Side-chain swaps in a minibinder against a Dialister Asp23/Gls24 protein

A tyrosine near the end of a helix marked the binding site on the target, an Asp23/Gls24 family envelope stress response protein from Dialister. The starting minibinder, 85 residues long, laid its third helix against that tyrosine and paired its second strand with an isoleucine-rich target strand.

Target sequence: MAAAEIKTSLGIISISEQVLATIARDTALQINEVMSMDGRYSHGISSVIGDGDAEGVRVSIRNKNVIIDLYICVKHGMRIPAVALQLQEAVKEDIFQYTGITVAEVNVNVQQIVFGAAR

Starting binder: GIRVTNEGPKTPEAEKLAKDMAKLLEDAMKADGLSEPPVVEITLNLKPSQVKEVQKKADKAKKKVKKAPHNSIFEAIRLIRQLLQ

In silico complex, binder last:
Amino acid sequence: MAAAEIKTSLGIISISEQVLATIARDTALQINEVMSMDGRYSHGISSVIGDGDAEGVRVSIRNKNVIIDLYICVKHGMRIPAVALQLQEAVKEDIFQYTGITVAEVNVNVQQIVFGAAR
Amino acid sequence: GIRVTNEGPKTPEAEKLAKDMAKLLEDAMKADGLSEPPVVEITLNLKPSQVKEVQKKADKAKKKVKKAPHNSIFEAIRLIRQLLQ
């Protein structure tokens, strides 16, 4: 499984894609406008056994660039571009705060819009 | 999965530090229900003069991680990154 590296003065820390995906999922679910993650998308086959998978997140590491794809369901009446920007900023910030890794891209895919009080 | 490798001095103190860091991360990973190895790998490259101070910081980090209400592994990663800078 691919990993991101953090070089420090006293050593190197290597973090798996699953750790990054889990941070992104937890961050996204804290955003009020996000109703849920789209469970049809998850990171890695190991999520099938239910070991705290990162539902609705895919992480790719290409040429040391960390790319995160979010697949979410949002509430109706929200400004989708504004929600997307908020998610991008929050996910980049949280991953940086925990790991020091600068995320190159956060792509937000709105899979479903939930209407009314059905939330 | 946790793996901490000591690339620095092969003294008992440095090897203990590597083991203590691995244990800290393993305990945090289990507390969060994460079981997929490898999750975090750390390569230590300390000078002999640095081992004691880093051990002190690692001991403090262990106490902070045990007090974390959730996301123990993320807090452990953050604290270890800070003590290795």
């Amino acid at each position: 499984m691919a990993a991101a590296e953090i070089k420090t003065s006293l050593g190197i820390i290597s973090i798996s894609e699953q750790v990054l995906a889990t941070i992104a999922r937890d961050t996204a679910l804290q955003i009020n406008e996000v109703m849920s993650m789209d469970g049809r998308y998850s990171h890695g086959i190991s999520s099938v056994i239910g070991d705290g998978d990162a539902e609705g997140v895919r992480v790719s590491i290409r040429n040391k660039n960390v790319i995160i794809d979010l697949y979410i369901c949002v509430k109706h009446g929200m400004r989708i571009p504004a929600v997307a920007l908020q998610l991008q900023e929050a996910v980049k910030e949280d991953i940086f705060q925990y790991t020091g890794i600068t995320v190159a891209e956060v792509n937000v895919n709105v899979q479903q819009i939930v209407f009314g009080a059905a939330r | 999965g946790i793996r901490v490798t000591n690339e620095g001095p092969k003294t008992p103190e440095a090897e203990k530090l590597a083991k203590d860091m691995a244990k800290l991360l393993e305990d945090a990973m289990k507390a969060d229900g994460l079981s997929e190895p490898p999750v975090v790998e750390i390569t230590l490259n300390l000078k002999p003069s640095q081992v004691k101070e880093v051990q002190k910081k690692a001991d403090k980090a262990k106490k902070k991680v045990k007090k974390a209400p959730h996301n123990s592994i993320f807090e452990a990663i953050r604290l270890i990154r800070q003590l290795l800078q």

All structures and binding outcomes here were predicted by computer, and none was measured. Each trial made swaps in the reference, meaning the best binder up to that point.

Trial 1 was p.Arg78Met/p.Leu84Phe, both in the third helix. Arg78 had rested on target Gln97 and Tyr98, while Leu84 had packed against target Thr8, Leu10 and Ile13 and made backbone hydrogen bonds there. Predicted affinity decreased sharply relative to the reference. The variant could not be placed reliably on the target, so no contacts explained the loss, and neither swap could be singled out.

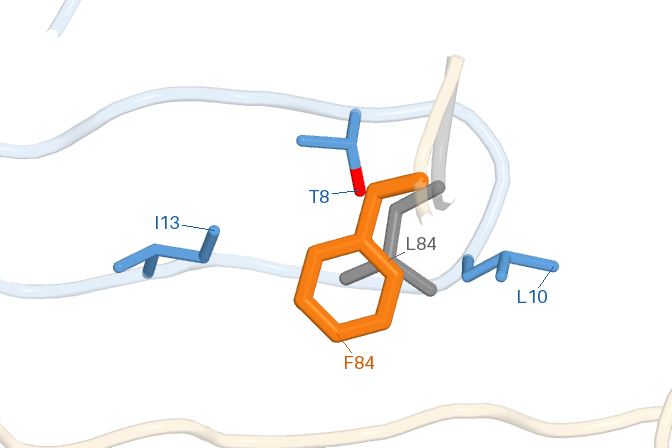
Binder swap p.Leu84Phe, with the old side chain in gray, the new one in orange, and target Thr8, Leu10 and Ile13 in blue. These views use one predicted model apiece and draw its polar contacts as dashes; the text follows the consensus of the predictions, so the two can differ.

Trial 2 was p.Pro37Lys/p.Thr43Tyr. Pro37, in a loop, had made no lasting contact, and Thr43, in the second strand, had paired its backbone with target Ile12. Next to the reference, this variant was predicted to bind far better, and both swaps were carried forward. Lys37 formed a salt bridge with target Asp51, while Tyr43 kept the pairing. Binder Ser35, Pro38 and Val40 gained contacts with target Asp53, Gln18 and Ile15, respectively, though Arg78 lost its backbone bond to target Tyr98. Charge pairing with the acidic loop plausibly helped, but neither swap was tested alone.

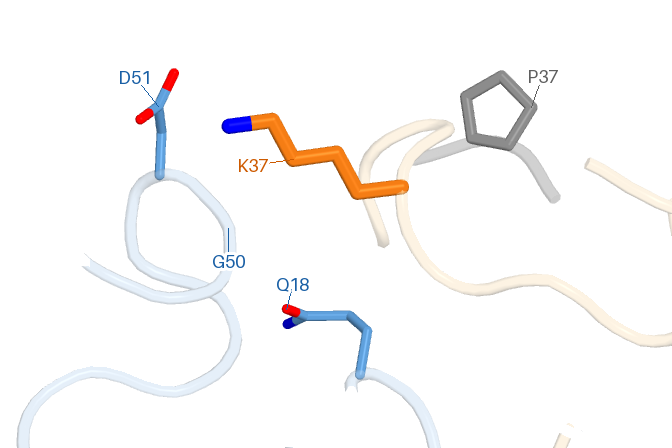
Binder swap p.Pro37Lys with target Gln18, Gly50 and Asp51, the old binder overlaid on the new pose.

Trial 3 was p.Gln50Lys/p.Phe74Tyr. Gln50, in the second helix, had grazed target Leu10, and Phe74, in the third, had sat against target Thr22, Ile23 and Tyr98. Introducing the pair brought a steep decline in modelled binding. Tyr74 added hydrogen bonds to target Thr22 and Asp26, Lys50 found no stable partner, and the recently gained contacts of binder Ser35, Pro38 and Val40 disappeared. Burying a hydroxyl may have cost more than its bonds repaid, although Lys50 could also have contributed.

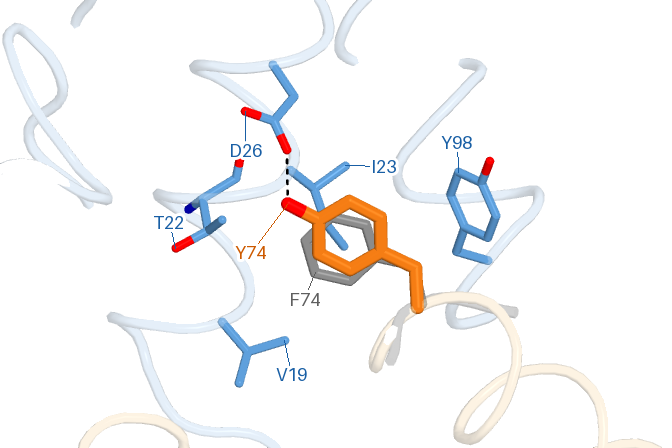
Binder swap p.Phe74Tyr among target Val19, Thr22, Ile23, Asp26 and Tyr98.

Trial 4 looked at p.Leu44Phe, where the second-strand leucine had only brushed target Leu10 and Gly11. The prediction was greatly reduced binding. Phe44 brushed the same two residues, so the contacts did not explain the result. One possibility was that a rigid ring fitted poorly within the binder itself.

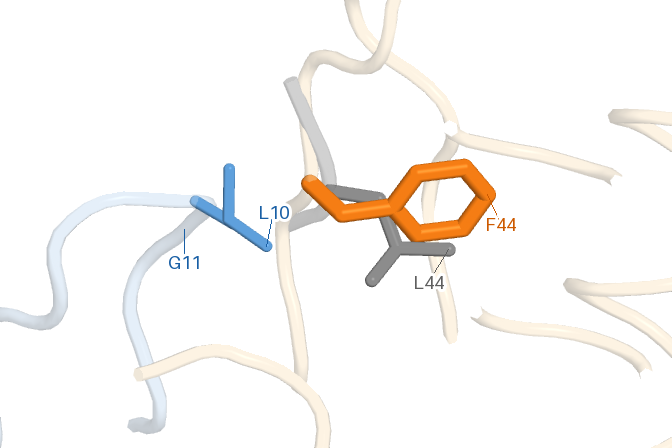
Binder swap p.Leu44Phe beside target Leu10 and Gly11.

Trial 5 was p.Glu41Leu/p.Ile77Asn. Glu41 had paired its strand backbone with target Ser14, and Ile77, in the third helix, had lightly touched target Ile15, Val19, Tyr98 and Thr99. Computed affinity turned out much lower. No dependable bound structure emerged. A polar amide may have been ill suited to that largely hydrophobic patch, but its effect could not be separated from the strand swap.

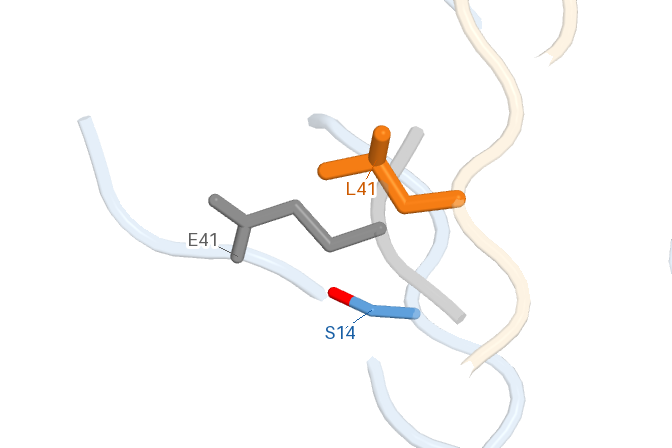
Binder swap p.Glu41Leu beside target Ser14.

Trial 6 was p.Phe74Arg/p.Arg81Tyr. Phe74 had covered target Thr22, Ile23 and Tyr98. Arg81, further along the helix, had lain against target Ile6 and Thr99 and hydrogen-bonded to the backbone of Gln97 and Thr99. Expected affinity fell far below that of the reference. Arg74 no longer packed against target Thr22, and Tyr81 spread over more surface but made neither hydrogen bond. Either change could have accounted for the loss.

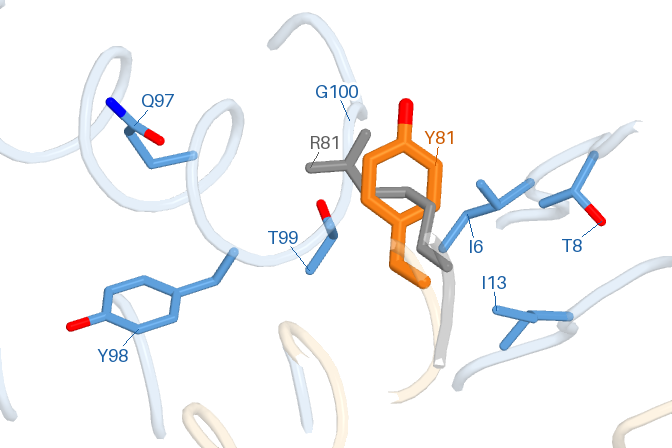
Binder swap p.Arg81Tyr with target Ile6, Thr8, Ile13 and Gln97 through Gly100.

Trial 7 was p.Lys37Ile/p.Leu44Phe. Lys37 had held the salt bridge to target Asp51, and Leu44 had skimmed target Leu10 and Gly11. Next to the reference, the variant was predicted to bind far worse. Ile37 settled on target Gly50 without the bridge, while Phe44 remained marginal. Because p.Leu44Phe had already been very costly alone, this trial said little about the worth of the bridge.

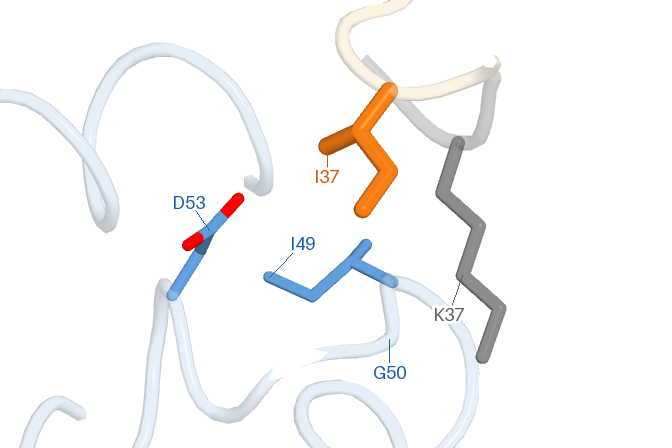
Binder swap p.Lys37Ile with target Ile49, Gly50 and Asp53, the old binder overlaid on the new pose.

Trial 8 was p.Pro38Trp/p.Gln85Ser. Loop residue Pro38 had leaned on target Gln18, and the terminal Gln85 had made a backbone hydrogen bond to target Ser9. Introducing these swaps gave a large decline in predicted binding. Trp38 extended across target Gln18, Val19 and Thr22, but Ser85 lost the terminal bond and binder Ser35 lost its bond to target Asp53. The added bulk apparently did not make up for those polar contacts, though either swap could have been responsible.

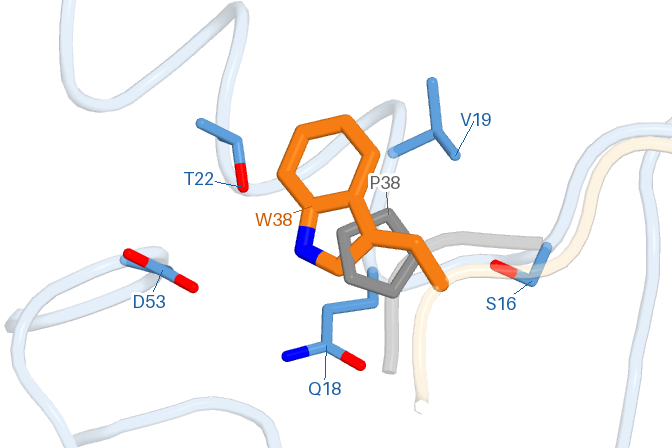
Binder swap p.Pro38Trp among target Ser16, Gln18, Val19, Thr22 and Asp53.

Trial 9 examined p.Arg81Lys. The arginine had packed against target Ile6 and Thr99 while bonding to the backbone of Gln97 and Thr99. The computed verdict was much weaker binding. Lys81 kept the charge and the packing but lost both hydrogen bonds, and binder Val40 came off target Ile15. This suggested that the site needed the reach and multiple donors of arginine, which the earlier tyrosine had also lacked.

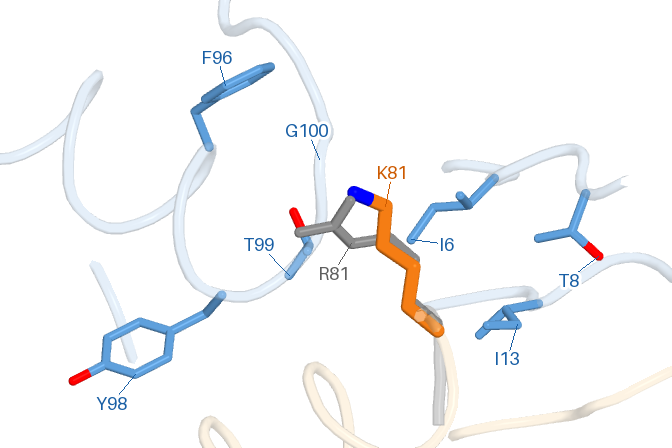
Binder swap p.Arg81Lys with target Ile6, Thr8, Ile13, Phe96, Tyr98, Thr99 and Gly100.

Trial 10 was p.Pro38Asn, replacing the loop proline that had rested on target Gln18. Predicted affinity turned out higher, and this variant became the reference. Asn38 touched target Gln18 and Val19 and hydrogen-bonded to Thr22 and Asp53. Binder Leu34 and Tyr43 gained packing on target Asp53 and Ile12, respectively, and Arg78 regained its backbone bond to target Tyr98. The small amide probably suited this spot because it could link the target's helix and acidic loop with bonds that neither proline nor tryptophan had made.

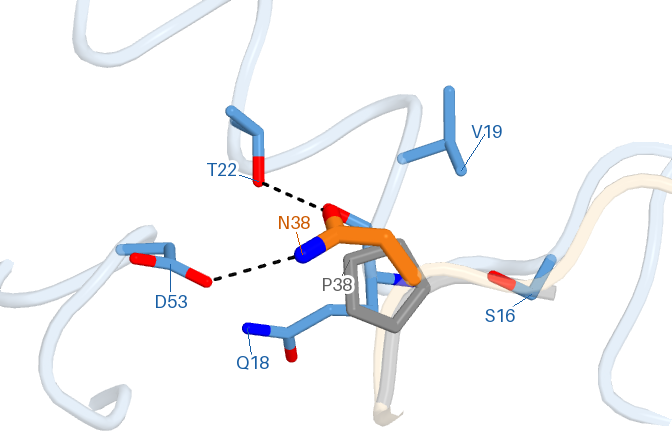
Binder swap p.Pro38Asn among target Ser16, Gln18, Val19, Thr22 and Asp53.

Trial 11 was p.Glu75Phe/p.Ile77Phe, in the third helix. Glu75 had just reached target Tyr98, and Ile77 had packed against target Ile15. Modelled affinity decreased greatly relative to the reference. Phe75 held no steady contact, whereas Phe77 met target Ile13, Ile15, Tyr98 and Thr99. Binder Asn71 and Phe74 both lost touch with target Asp26, so the larger residue at 77 may have wedged the helix away, although it was not tested alone.

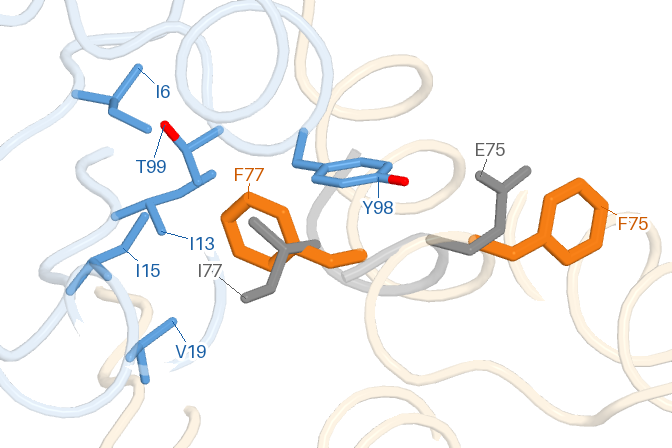
Binder swaps p.Glu75Phe/p.Ile77Phe with target Ile6, Ile13, Ile15, Val19, Tyr98 and Thr99.

Trial 12 was p.Leu44Met, at the strand leucine that had grazed target Leu10 and Gly11. Next to the reference, the variant was expected to bind about equally well, and it was not kept. Met44 made the same light contacts, while binder Asn38 and Tyr43 lost some packing. Flexible methionine presumably fitted a space that phenylalanine could not.

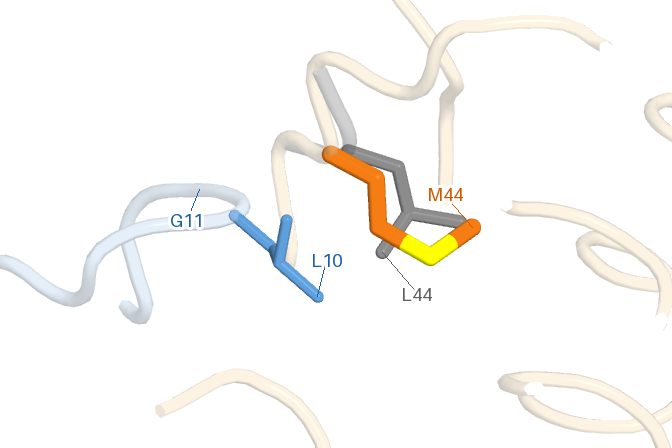
Binder swap p.Leu44Met beside target Leu10 and Gly11.

Trial 13 was p.Leu44Phe/p.Leu84Ser. Leu44 had lain at the fringe of target Leu10 and Gly11, while Leu84 had nestled among target Thr8, Leu10 and Ile13, its backbone bonded to Thr8, Ser9 and Leu10. Introducing both produced a severe decline in computed binding. Phe44 stayed peripheral, and Ser84 retained contact only with target Ser9 and Leu10. Lost hydrophobic packing may have hurt, but p.Leu44Phe could have explained the decline by itself.

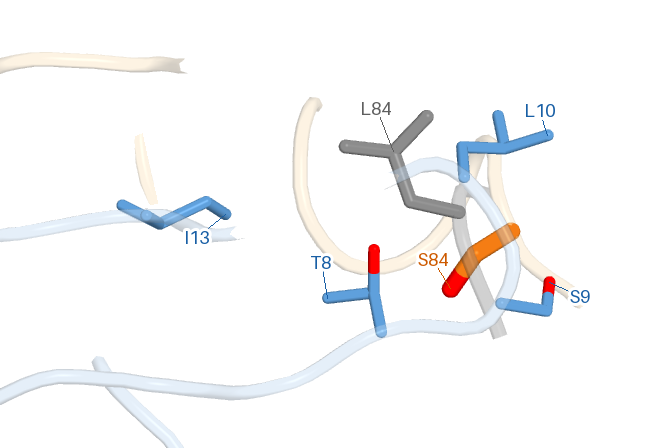
Binder swap p.Leu84Ser with target Thr8, Ser9, Leu10 and Ile13.

Trial 14 looked at p.Asn45Gln/p.Ile73Phe. Asn45, just past the second strand, had shared a backbone hydrogen bond with target Leu10, and Ile73, in the third helix, had made no consistent contact. The prediction was enhanced binding, and both swaps entered the reference. Gln45 kept the bond and added packing against target Gly11 and Ile12, while Phe73 reached target Val19. Both larger side chains seemed to extend the interface, and neither could be credited alone.

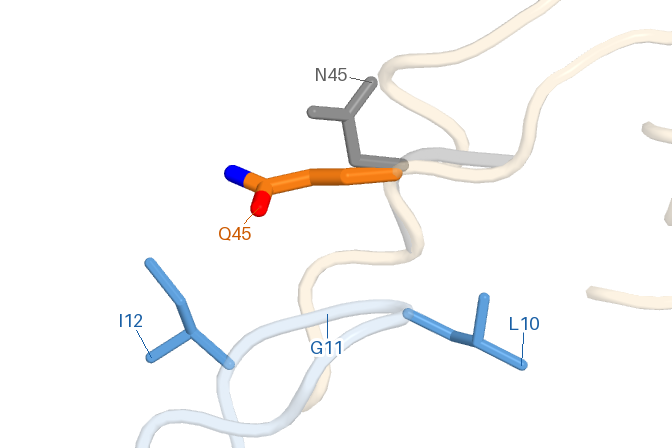
Binder swap p.Asn45Gln beside target Leu10, Gly11 and Ile12.

Trial 15 was p.Val40Ile/p.Leu46Ile. Strand residue Val40 had sat on target Ile15, and loop residue Leu46 on target Leu10. Predicted affinity turned out essentially unchanged, so the reference stood. Ile40 packed against target Val19 instead, and Ile46 only brushed target Leu10. These conservative swaps may each have been tolerated, or their effects may have cancelled.

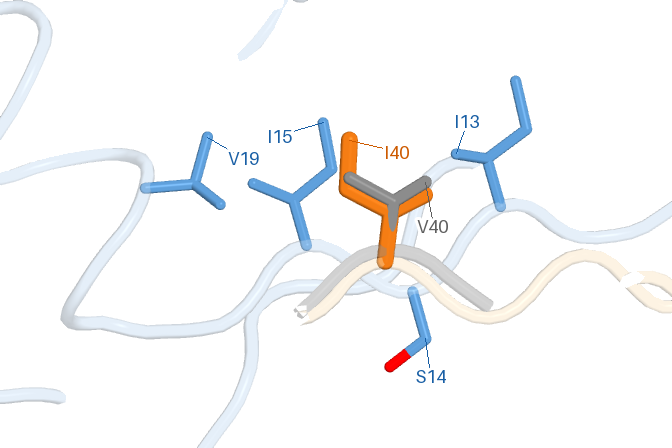
Binder swap p.Val40Ile with target Ile13, Ser14, Ile15 and Val19.

Trial 16 was p.Tyr43Gln/p.Leu84Arg. Tyr43 had both paired with and packed against target Ile12, and Leu84 had occupied the patch of target Thr8, Leu10 and Ile13. Modelled affinity decreased relative to the reference. Gln43 kept only the backbone pairing, and Arg84 touched target Ser9 and Leu10 without the leucine's backbone bonds. Poorer cover of the target's isoleucines was a plausible cause, with the share of each swap unresolved.

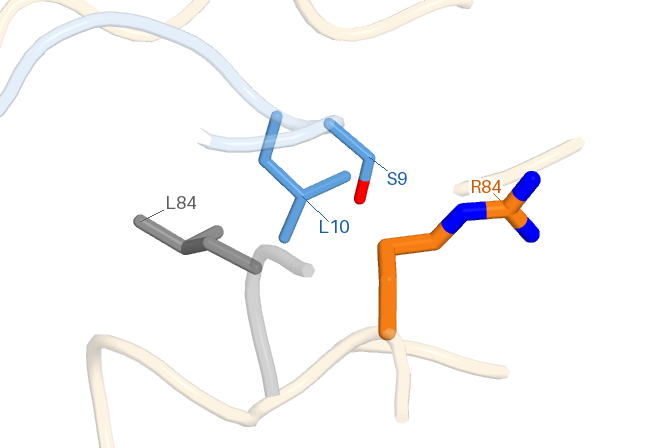
Binder swap p.Leu84Arg with target Ser9 and Leu10, the old binder overlaid on the new pose.

The best design overall came from trial 14 and carried p.Pro37Lys/p.Pro38Asn/p.Thr43Tyr/p.Asn45Gln/p.Ile73Phe. It was predicted to bind far better than the start, with a confidently modelled interface.

Final binder: GIRVTNEGPKTPEAEKLAKDMAKLLEDAMKADGLSEKNVVEIYLQLKPSQVKEVQKKADKAKKKVKKAPHNSFFEAIRLIRQLLQ

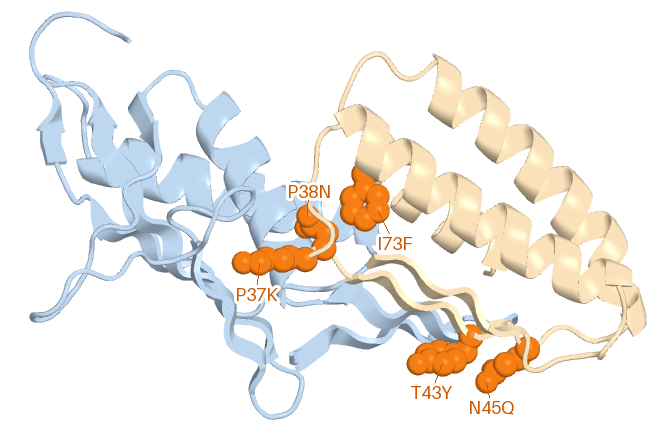
The whole final complex, with the target in pale blue, the binder in pale orange and the side chains that differ from the start as orange spheres.

The predictions favored a binder whose backbone at positions 39, 41, 43 and 45 paired with target Ser16, Ser14, Ile12 and Leu10, beside a helix covering the patch around target Tyr98. Single swaps gave the clearest preferences: arginine at binder position 81 to bond with the end of the target helix, asparagine at 38 to link target Thr22 and Asp53, and leucine or methionine at 44. Paired swaps gave more tentative support to binder Lys37 opposite the acidic loop, Tyr43 and Gln45 over target Ile12, Phe73 and Phe74 against the target's helical surface, and aliphatic side chains at 77 and 84.

The predictions disfavored phenylalanine at binder position 44 and lysine at 81 and, less certainly, polar groups at 74, a bulky ring at 38, and polar or aromatic replacements at 77 and 84. Several variants in which a new ring touched more of the target still fared far worse, so added contact was no guarantee of better predicted binding.